The binder covers a mostly helical surface of NusB, a transcription antitermination protein from Xanthomonas campestris pv. campestris. The patch mixes aromatic and aliphatic side chains with a few polar and acidic ones.

Target sequence: MSKPGGHARHGRRDGIDPVLRSRARRRALQAVYAWQIAGGFAKQVIAQFAHEQAHEVADLAYFESLVEGVLSNRSELDTALTPYLDRGVEEVDAIERAVLRLAAYELLYRQDVPYRVVINEAIETAKRFGSEHGHTYVNGVLDRAAVEWRKMESGASGA

Starting design, a 64-residue minibinder: MSVFDKLTPDQKRHIIQFVILLGDLFSISKLKELASKAAGVDLPSLSDEEFEELKAKAKEVHDQ

A model of the two together, with the target as the first chain:
């Protein structure tokens, strides 16, 4: 039974297992990366990944929201990221670019996800799949962006 | 000399990133197409065996 008062000490806010959410995030990254390479092919990749995730409805909903959110808001995400980049978005290596777009979507549109979770997952993904220094670059960009995009959460609480 | 060893340093990096992220998700025909776009190299002309060797080498280098 869940505890009265909202579940804070368990680290779960939406009833979604963190492992399942992390897996959905990795799948979303793969879909976004494939979309960056192939464009229209990404819709087939999204459909394939959604089919594979059908057995876990909450995981599927999270995956779908991430992929659709990034693809539908690419222009807005790129514009929001640009002040924090040292080069054009398309000049960022493809894996770091996908990581940044996905993290930007979560930071801007999924305020129910703690910003440290978003940043830590992005750094781990960049370490695993990106270039040797890519995770340091990703960390610097997202730390600066989160100061502005998540002011209440990243600073002292309240007004 | 393997196909991987003939790639430029940038092409190697892109192939490694591609293989690690997507290498297990698609048919070999689709992987060749996507990898070619990712690295800017004509990979569909490789045999399936040559491409699997390329994947294996990329994974080996990544794990080092």
């Amino acid at each position: 039974m869940s505890k009265p008062g909202g579940h804070a000490r368990h680290g779960r806010r939406d009833g979604i297992d963190p492992v399942l959410r992390s897996r959905a995030r990795r799948r979303a990254l793969q879909a976004v990366y494939a979309w960056q390479i192939a464009g229209g092919f990404a819709k087939q990749v999204i459909a394939q990944f959604a089919h594979e995730q059908a057995h876990e409805v909450a995981d599927l909903a999270y995956f779908e929201s991430l992929v659709e959110g990034v693809l539908s808001n690419r222009s807005e995400l790129d514009t929001a990221l640009t002040p924090y980049l040292d080069r054009g978005v398309e000049e960022v290596d493809a894996i770091e670019r996908a990581v940044l777009r996905l993290a930007a979507y979560e930071l801007l549109y999924r305020q129910d996800v703690p910003y440290r979770v978003v940043i830590n997952e992005a750094i781990e993904t960049a370490k695993r799949f990106g270039s040797e220094h890519g995770h340091t670059y990703v960390n610097g960009v997202l730390d600066r962006a989160a100061v502005e995009w998540r002011k209440m959460e990243s600073g002292a609480s309240g007004a | 000399m393997s196909v991987f060893d003939k790639l430029t340093p940038d092409q190697k990096r892109h192939i490694i990133q591609f293989v690690i992220l997507l290498g297990d998700l698609f048919s070999i025909s689709k992987l060749k197409e996507l990898a070619s776009k990712a690295a800017g190299v004509d990979l569909p002309s490789l045999s399936d065996e040559e491409f699997e060797e390329l994947k294996a080498k990329a994974k080996e280098v990544h794990d080092q």

Structures and outcomes alike come from a prediction model, with no laboratory measurement. Initially, the binder's first helix lies against target Gln30, Tyr33, Ala34, Asp93, Ile95 and Phe129. The following loop reaches target Gln48 and Phe49, and the second helix meets target Ile37. Every edit is to the binder, and each mutant is compared with its parent, the best design so far.

## Mutant 1

Gln17→Phe/Ile20→Gly/Leu21→Ala/Lys30→Gln changes three first-helix contacts and a second-helix lysine with no steady partner. Gln17 hydrogen-bonds to target Asp93, Ile20 rests on target Phe129, and Leu21 contacts target Gln30, Tyr33, Ile95 and Phe129. The set is predicted to be tolerated, but is not kept. The binder shifts, positions 20 and 21 largely let go, and Phe17 covers Leu21's former partners, perhaps compensating.

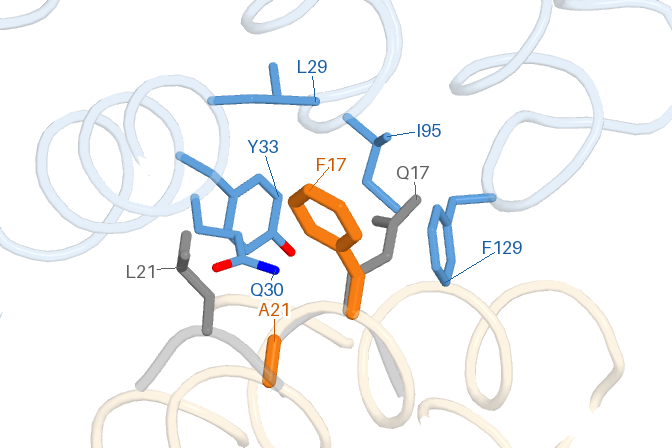
Gln17→Phe/Leu21→Ala near target Gln30, Tyr33, Ile95 and Phe129, with the old binder overlaid on the new pose (old side chains gray, new orange, target blue). Throughout, dashed lines are the polar contacts of just the one model drawn; some don't hold up in repeat predictions, and the text doesn't count them.

## Mutant 2

In Arg13→Val/Leu21→Ser/Leu25→Ile/Leu34→Arg, the central Leu21 is replaced along with loop residue Leu25, which lies against target Gln30 and Phe49. Arg13 only grazes target Asp93, and Leu34 target Ile37 and Ala38. Predicted binding is far weaker. The model cannot place this binder reliably. Polar groups facing nonpolar surface may be responsible, but no edit is isolated.

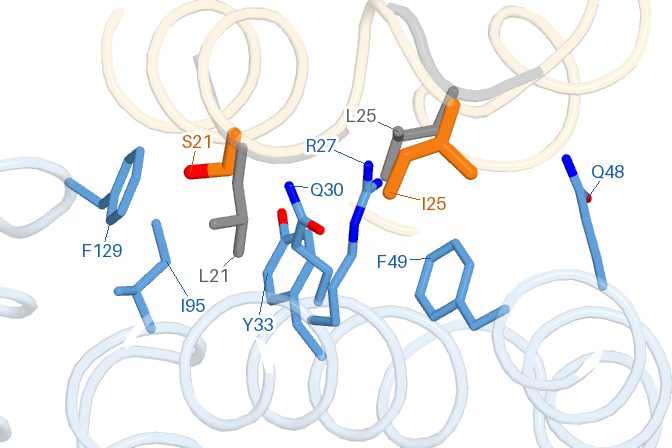
Leu21→Ser/Leu25→Ile overlaid on the parent's pose, near target Gln30, Tyr33 and Phe49.

## Mutant 3

Gln17→Arg/Lys37→Ile replaces the hydrogen-bond partner of target Asp93 and a second-helix lysine resting on target Ile37. The mutant scores far below the parent. Arg17 forms a salt bridge with Asp93, and the new isoleucine retains the lysine's contact, so the contacts leave the loss unexplained.

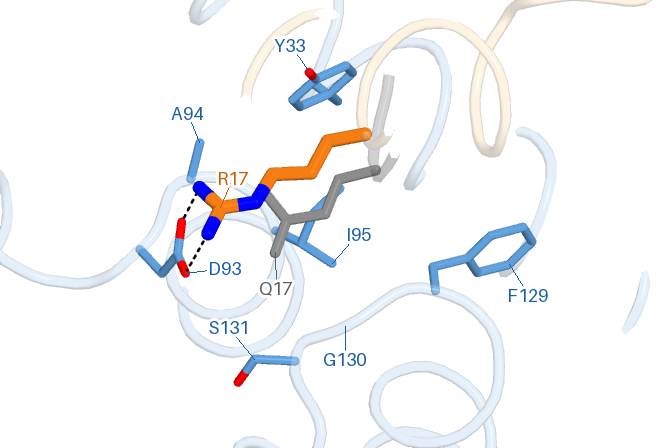
Gln17→Arg beside target Asp93 and Ile95.

## Mutant 4

Phe18→Val/Ile20→Val shrinks two first-helix residues: Phe18 only brushes target Tyr33 and Ile37, while Ile20 contacts target Phe129. The pair is predicted to be advantageous and becomes the parent. Val18 now sits against Tyr33 and Val20 holds Phe129, although binder Leu21 loses target Ile95. A compact residue may fit beside Tyr33 more easily than a ring, though either edit could supply the gain.

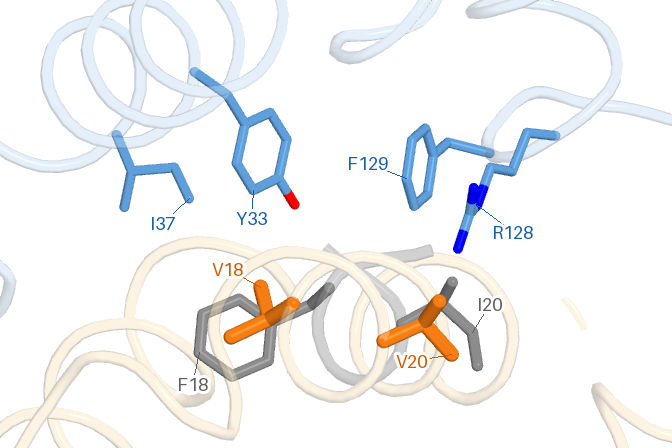
Phe18→Val/Ile20→Val with target Tyr33, Ile37 and Phe129.

## Mutant 5

Leu21→Met/Leu22→Ser edits adjacent first-helix leucines. Both touch target Gln30 and Tyr33, with Leu21 also reaching Phe129 and Leu22 reaching Ala34. Predicted binding is weaker. Met21 adds target Leu29 and Ile95, but Ser22 keeps only a slight touch on Tyr33. Lost nonpolar cover at position 22 is one plausible cost.

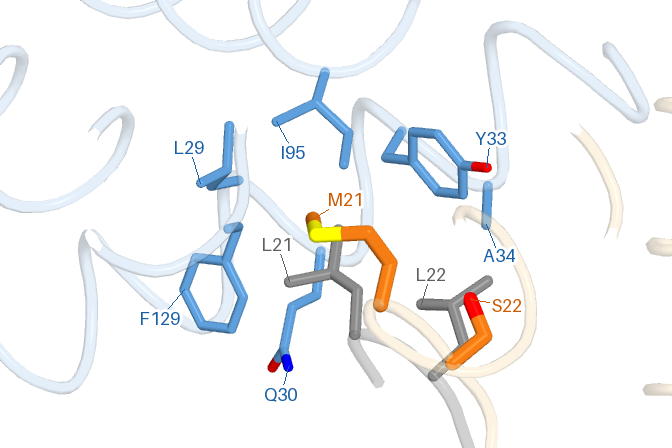
Leu21→Met/Leu22→Ser near target Gln30, Tyr33 and Ala34.

## Mutant 6

Gln17→Tyr puts an aromatic ring where glutamine bonds to target Asp93 and leans on Ile95. This single edit is predicted to be damaging. Tyr17 keeps both partners, adds target Phe129 and Gly130, and hydrogen-bonds to the target backbone at Ser131. A wider reach does not ensure a better design, and these contacts do not reveal the penalty.

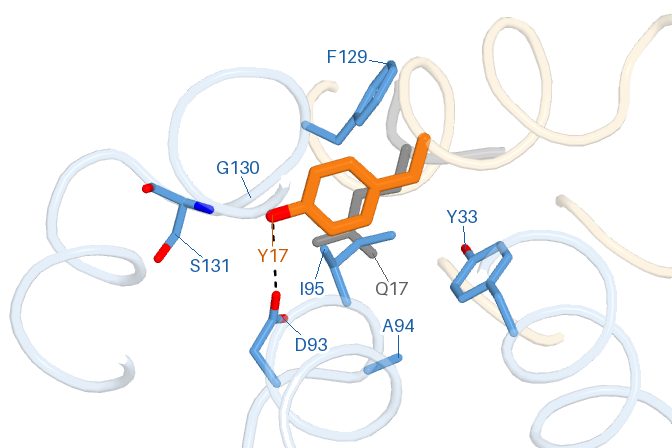
Gln17→Tyr among target Asp93, Ile95, Phe129 and Ser131.

## Mutant 7

Leu21→Met/Leu22→Phe returns to the leucines over target Gln30 and Tyr33. The result scores below the parent. Phe22 keeps Leu22's partners, but in the binder's loop Leu25 loses target Gln30 and Gln53, and Phe26 trades target Gln48 for Val45. The larger ring may displace the loop, although Met21, shared with mutant 5, could contribute to both losses.

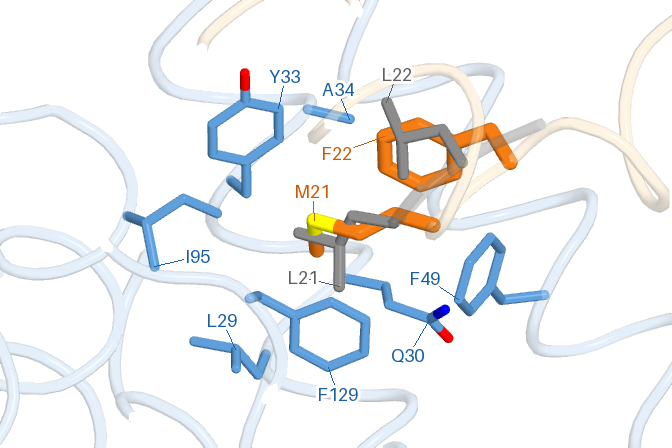
Leu21→Met/Leu22→Phe near target Gln30, Tyr33, Ala34 and Phe49.

## Mutant 8

Leu21→Ile moves the branch point of a side chain touching target Gln30, Tyr33 and Phe129. Predicted binding is essentially unchanged, and the parent stays. Ile21 preserves these contacts and the backbone hydrogen bond to Gln30, and adds target Ile95. The site apparently accepts either isomer.

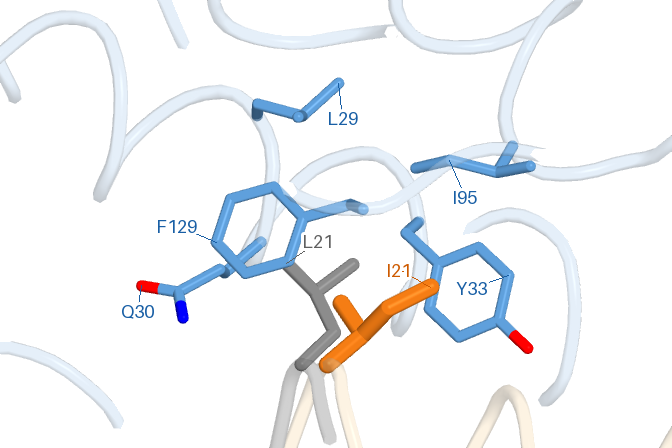
Leu21→Ile with target Gln30, Tyr33, Ile95 and Phe129.

## Mutant 9

Val18→Phe/His62→Phe restores the original ring in place of the valine on target Tyr33, and replaces a third-helix histidine that grazes target Arg128. Together they are predicted to be severely damaging. Phe62 reaches target Phe129, but the binder shifts, Phe18 scarcely meets Tyr33, and binder Leu21 and Leu22 both leave target Gln30. Either ring could be unseating the first helix.

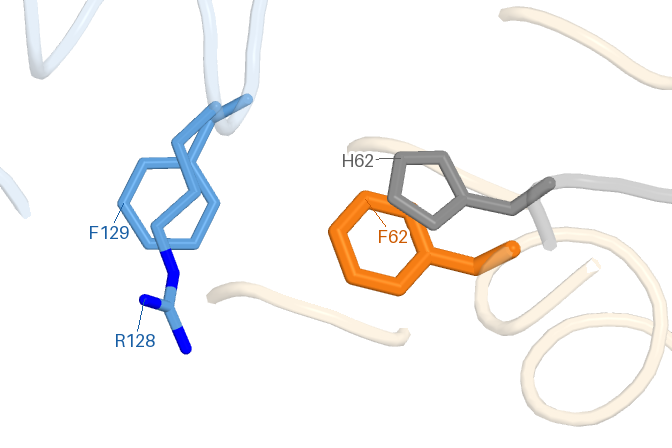
His62→Phe near target Arg128 and Phe129.

## Mutant 10

Leu21→Val shortens the residue lying on target Gln30, Tyr33 and Phe129. The mutant scores above the parent and replaces it. Val21 retains those partners and the backbone bond to Gln30, and reaches target Ile95. Binder Gln17 also gains a hydrogen bond to Tyr33. Since isoleucine reached Ile95 without benefit, the likelier explanation is that the smaller valine lets the helix settle more snugly.

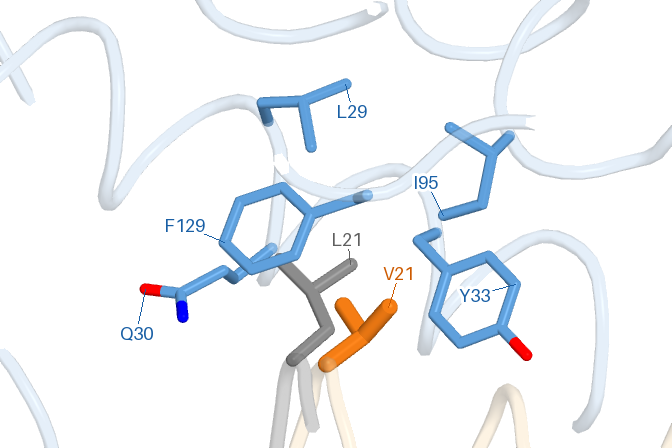
Leu21→Val with target Gln30, Tyr33, Ile95 and Phe129.

## Mutant 11

Val18→Ile adds one carbon to a residue that now both rests on target Tyr33 and hydrogen-bonds to it through the backbone. Predicted binding weakens. Ile18 touches Tyr33 and target Ile37, but the hydrogen bond is gone. Even a little extra bulk seems to prevent the close approach that valine allows.

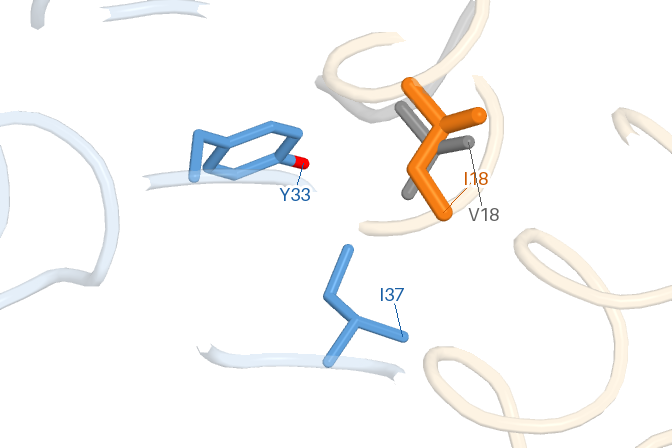
Val18→Ile beside target Tyr33 and Ile37.

## Mutant 12

Gln17→Asn/Ser27→Pro shortens the amide bonded to target Tyr33 and Asp93, and stiffens a loop position with no steady contact. The combination is predicted to be tolerated, without displacing the parent. Asn17 keeps only target Ile95, and Pro27 skims target Glu52. The two hydrogen bonds may therefore be dispensable, unless the proline offsets their loss.

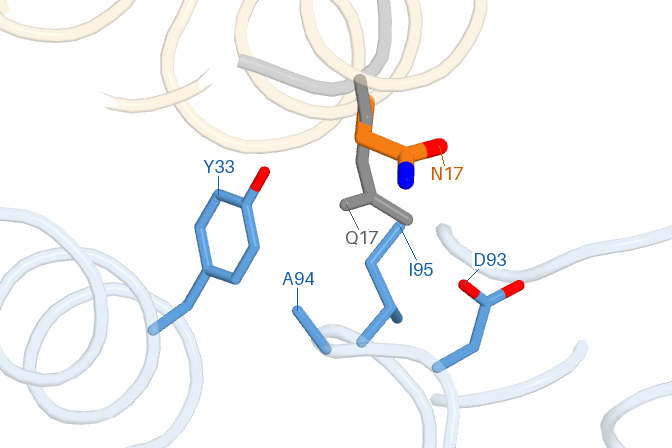
Gln17→Asn near target Tyr33, Asp93 and Ile95.

## Mutant 13

Gln17→Leu/Val21→Tyr removes the same amide and enlarges the valine seated among target Gln30, Tyr33, Ile95 and Phe129. This mutant scores well below the parent. The binder shifts, Leu17 makes only nonpolar contacts, and Tyr21 bonds to Gln30 but lacks Tyr33 and Ile95. Binder Val18 also leaves Tyr33. The tyrosine is probably too large for the valine's place, though it is not tested alone.

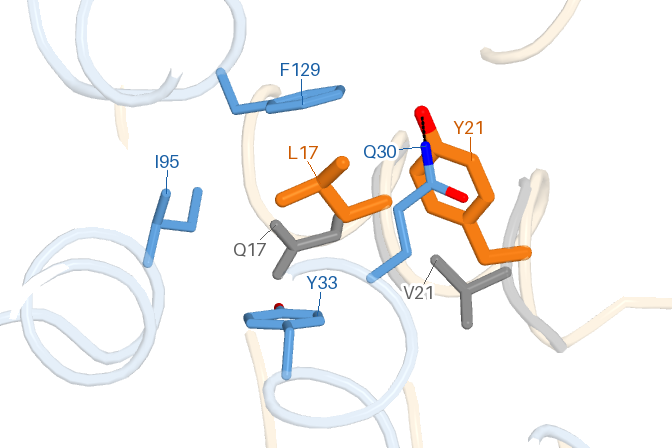
Gln17→Leu/Val21→Tyr near target Gln30, Tyr33 and Phe129, with the old binder overlaid on the new pose.

## Mutant 14

Leu22→Glu/Leu25→Asn/Glu33→Ala/Lys37→Arg alters the leucines covering target Gln30, Tyr33, Ala34 and Phe49. In the second helix, Lys37 touches target Ile37 and Ala38, while Glu33 has no steady partner. Predicted binding is much weaker. The pose shifts: Asn25 bonds to target Arg27 and Gln48, and Arg37 to the target backbone, but Glu22 leaves Tyr33 and Ala34, and binder Gln17 and Val18 lose their hydrogen bonds. New polar contacts seem a poor exchange for nonpolar cover.

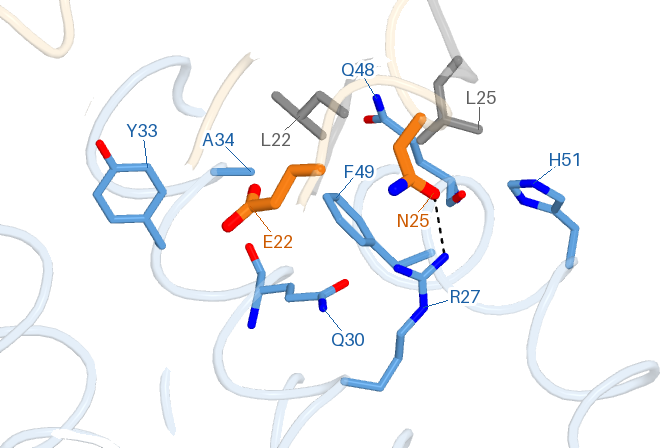
Leu22→Glu/Leu25→Asn near target Arg27, Gln30, Gln48 and Phe49, with the old binder overlaid on the new pose.

## Mutant 15

Gln17→Trp/Val18→Phe substitutes aromatic rings for two residues that hydrogen-bond to target Tyr33. The predicted damage is large. The binder adopts a different pose, with Trp17 spread over target Leu29, Gln30, Tyr33, Ile95 and Phe129, and Phe18 touching only target Ile37. The combined bulk probably cannot fit the parent's arrangement.

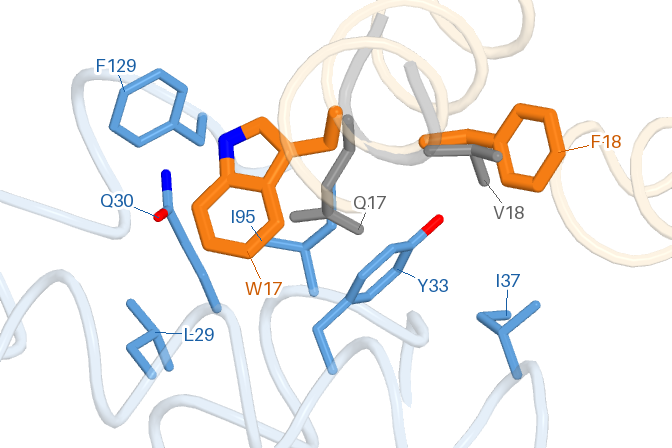
Gln17→Trp/Val18→Phe around target Tyr33, Ile37 and Phe129, with the old binder overlaid on the new pose.

## Mutant 16

Leu22→Trp/Ala38→Met enlarges the leucine on target Gln30, Tyr33 and Ala34, and the second-helix alanine on target Ile37. It scores far below the parent. No dependable binding position emerges, so new contacts cannot be assigned. Crowding at either site is a reasonable guess.

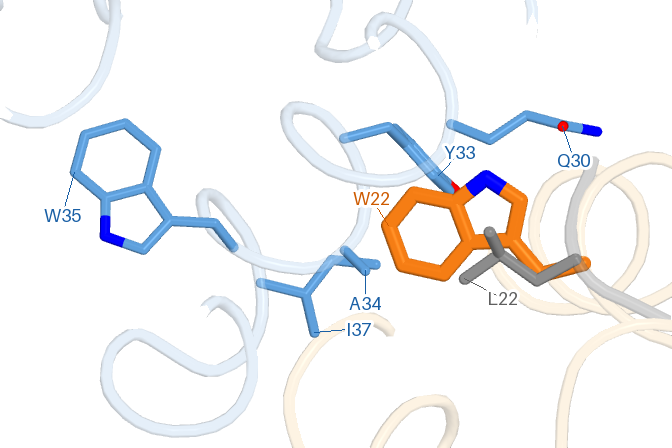
Leu22→Trp overlaid on the parent's pose, near target Gln30, Tyr33 and Ala34.

## Mutant 17

Gln17→Thr/Phe26→Asn replaces the amide linking target Tyr33 and Asp93, and the loop ring resting on target Gln48. Predicted binding falls sharply. Thr17 makes neither hydrogen bond, binder Val18 loses its own to Tyr33, and Asn26 forms a backbone bond with target Glu52. Mutant 12 tolerated losing the bonds at position 17, so that alone is unlikely to explain the drop.

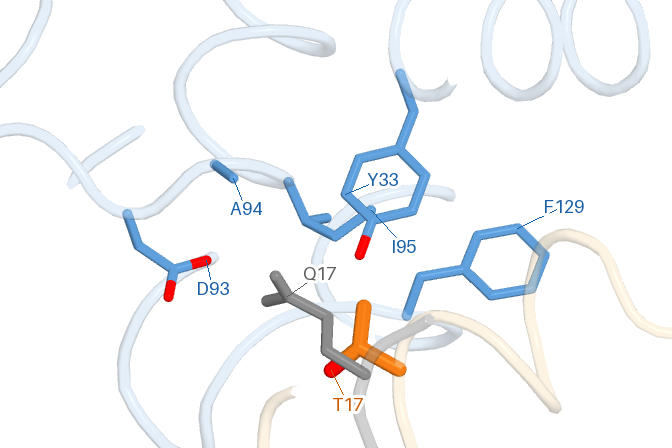
Gln17→Thr near target Tyr33, Asp93 and Ile95.

## Mutant 18

Met1→Pro/Leu25→Ile/Phe26→Thr/Pro44→Val changes four loop residues. Leu25 touches target Gln30 and Phe49, Phe26 touches target Gln48, and the other two have no steady contact. The set is predicted to be advantageous and is kept. Ile25 retains both partners and adds packing and a backbone hydrogen bond with target Gln53. Thr26 merely brushes target Glu52, while Pro1 and Val44 stay clear. A better-seated loop may explain the gain, but no edit can be credited alone.

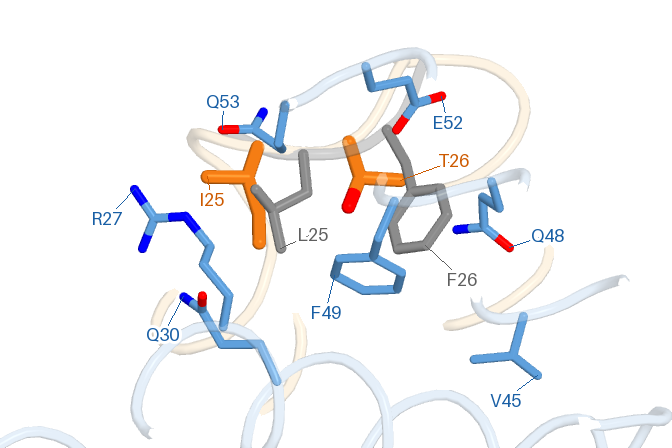
Leu25→Ile/Phe26→Thr near target Gln30, Phe49, Glu52 and Gln53.

## The resulting design

Mutant 18, which inherits the edits of mutants 4 and 10, is the best overall. It scores far above the starting design, and its interface is predicted with confidence.

Final sequence: PSVFDKLTPDQKRHIIQVVVVLGDITSISKLKELASKAAGVDLVSLSDEEFEELKAKAKEVHDQ

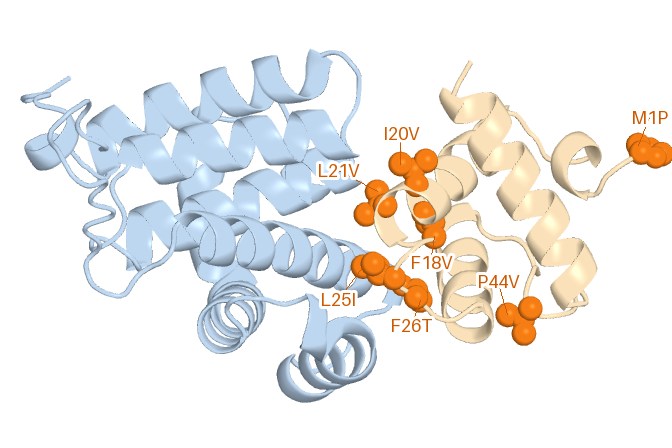
The final complex, with the target pale blue, the binder pale orange and side chains that differ from the start as orange spheres.

The predictions favor compact aliphatic side chains on the helix facing target Gln30, Tyr33, Ile95 and Phe129. The clearest evidence, from single edits, is for valine at binder positions 18 and 21, which also make backbone hydrogen bonds to Tyr33 and Gln30, respectively. Leucine suits position 22, over target Ala34. Every mutant replacing it scores lower, though each carries other edits.

At binder position 17 the favored residue is glutamine, bridging target Tyr33 and Asp93, with asparagine or phenylalanine tolerated in particular combinations. Nearby, binder Arg13 forms a salt bridge with Asp93. In the loop, an aliphatic residue at position 25 covers target Phe49 and Gln53, while position 26 needs no ring. The second helix completes the interface, with binder Lys30 on target Gln48, Leu34 and Ala38 on target Ile37, and Lys37 on target Ala38, although these are never tested singly.

The predictions argue against added bulk at binder positions 18, 21 and 22, and against polar replacements at 21, 22 and 25. They also discourage choosing a large side chain simply because it touches more of the target.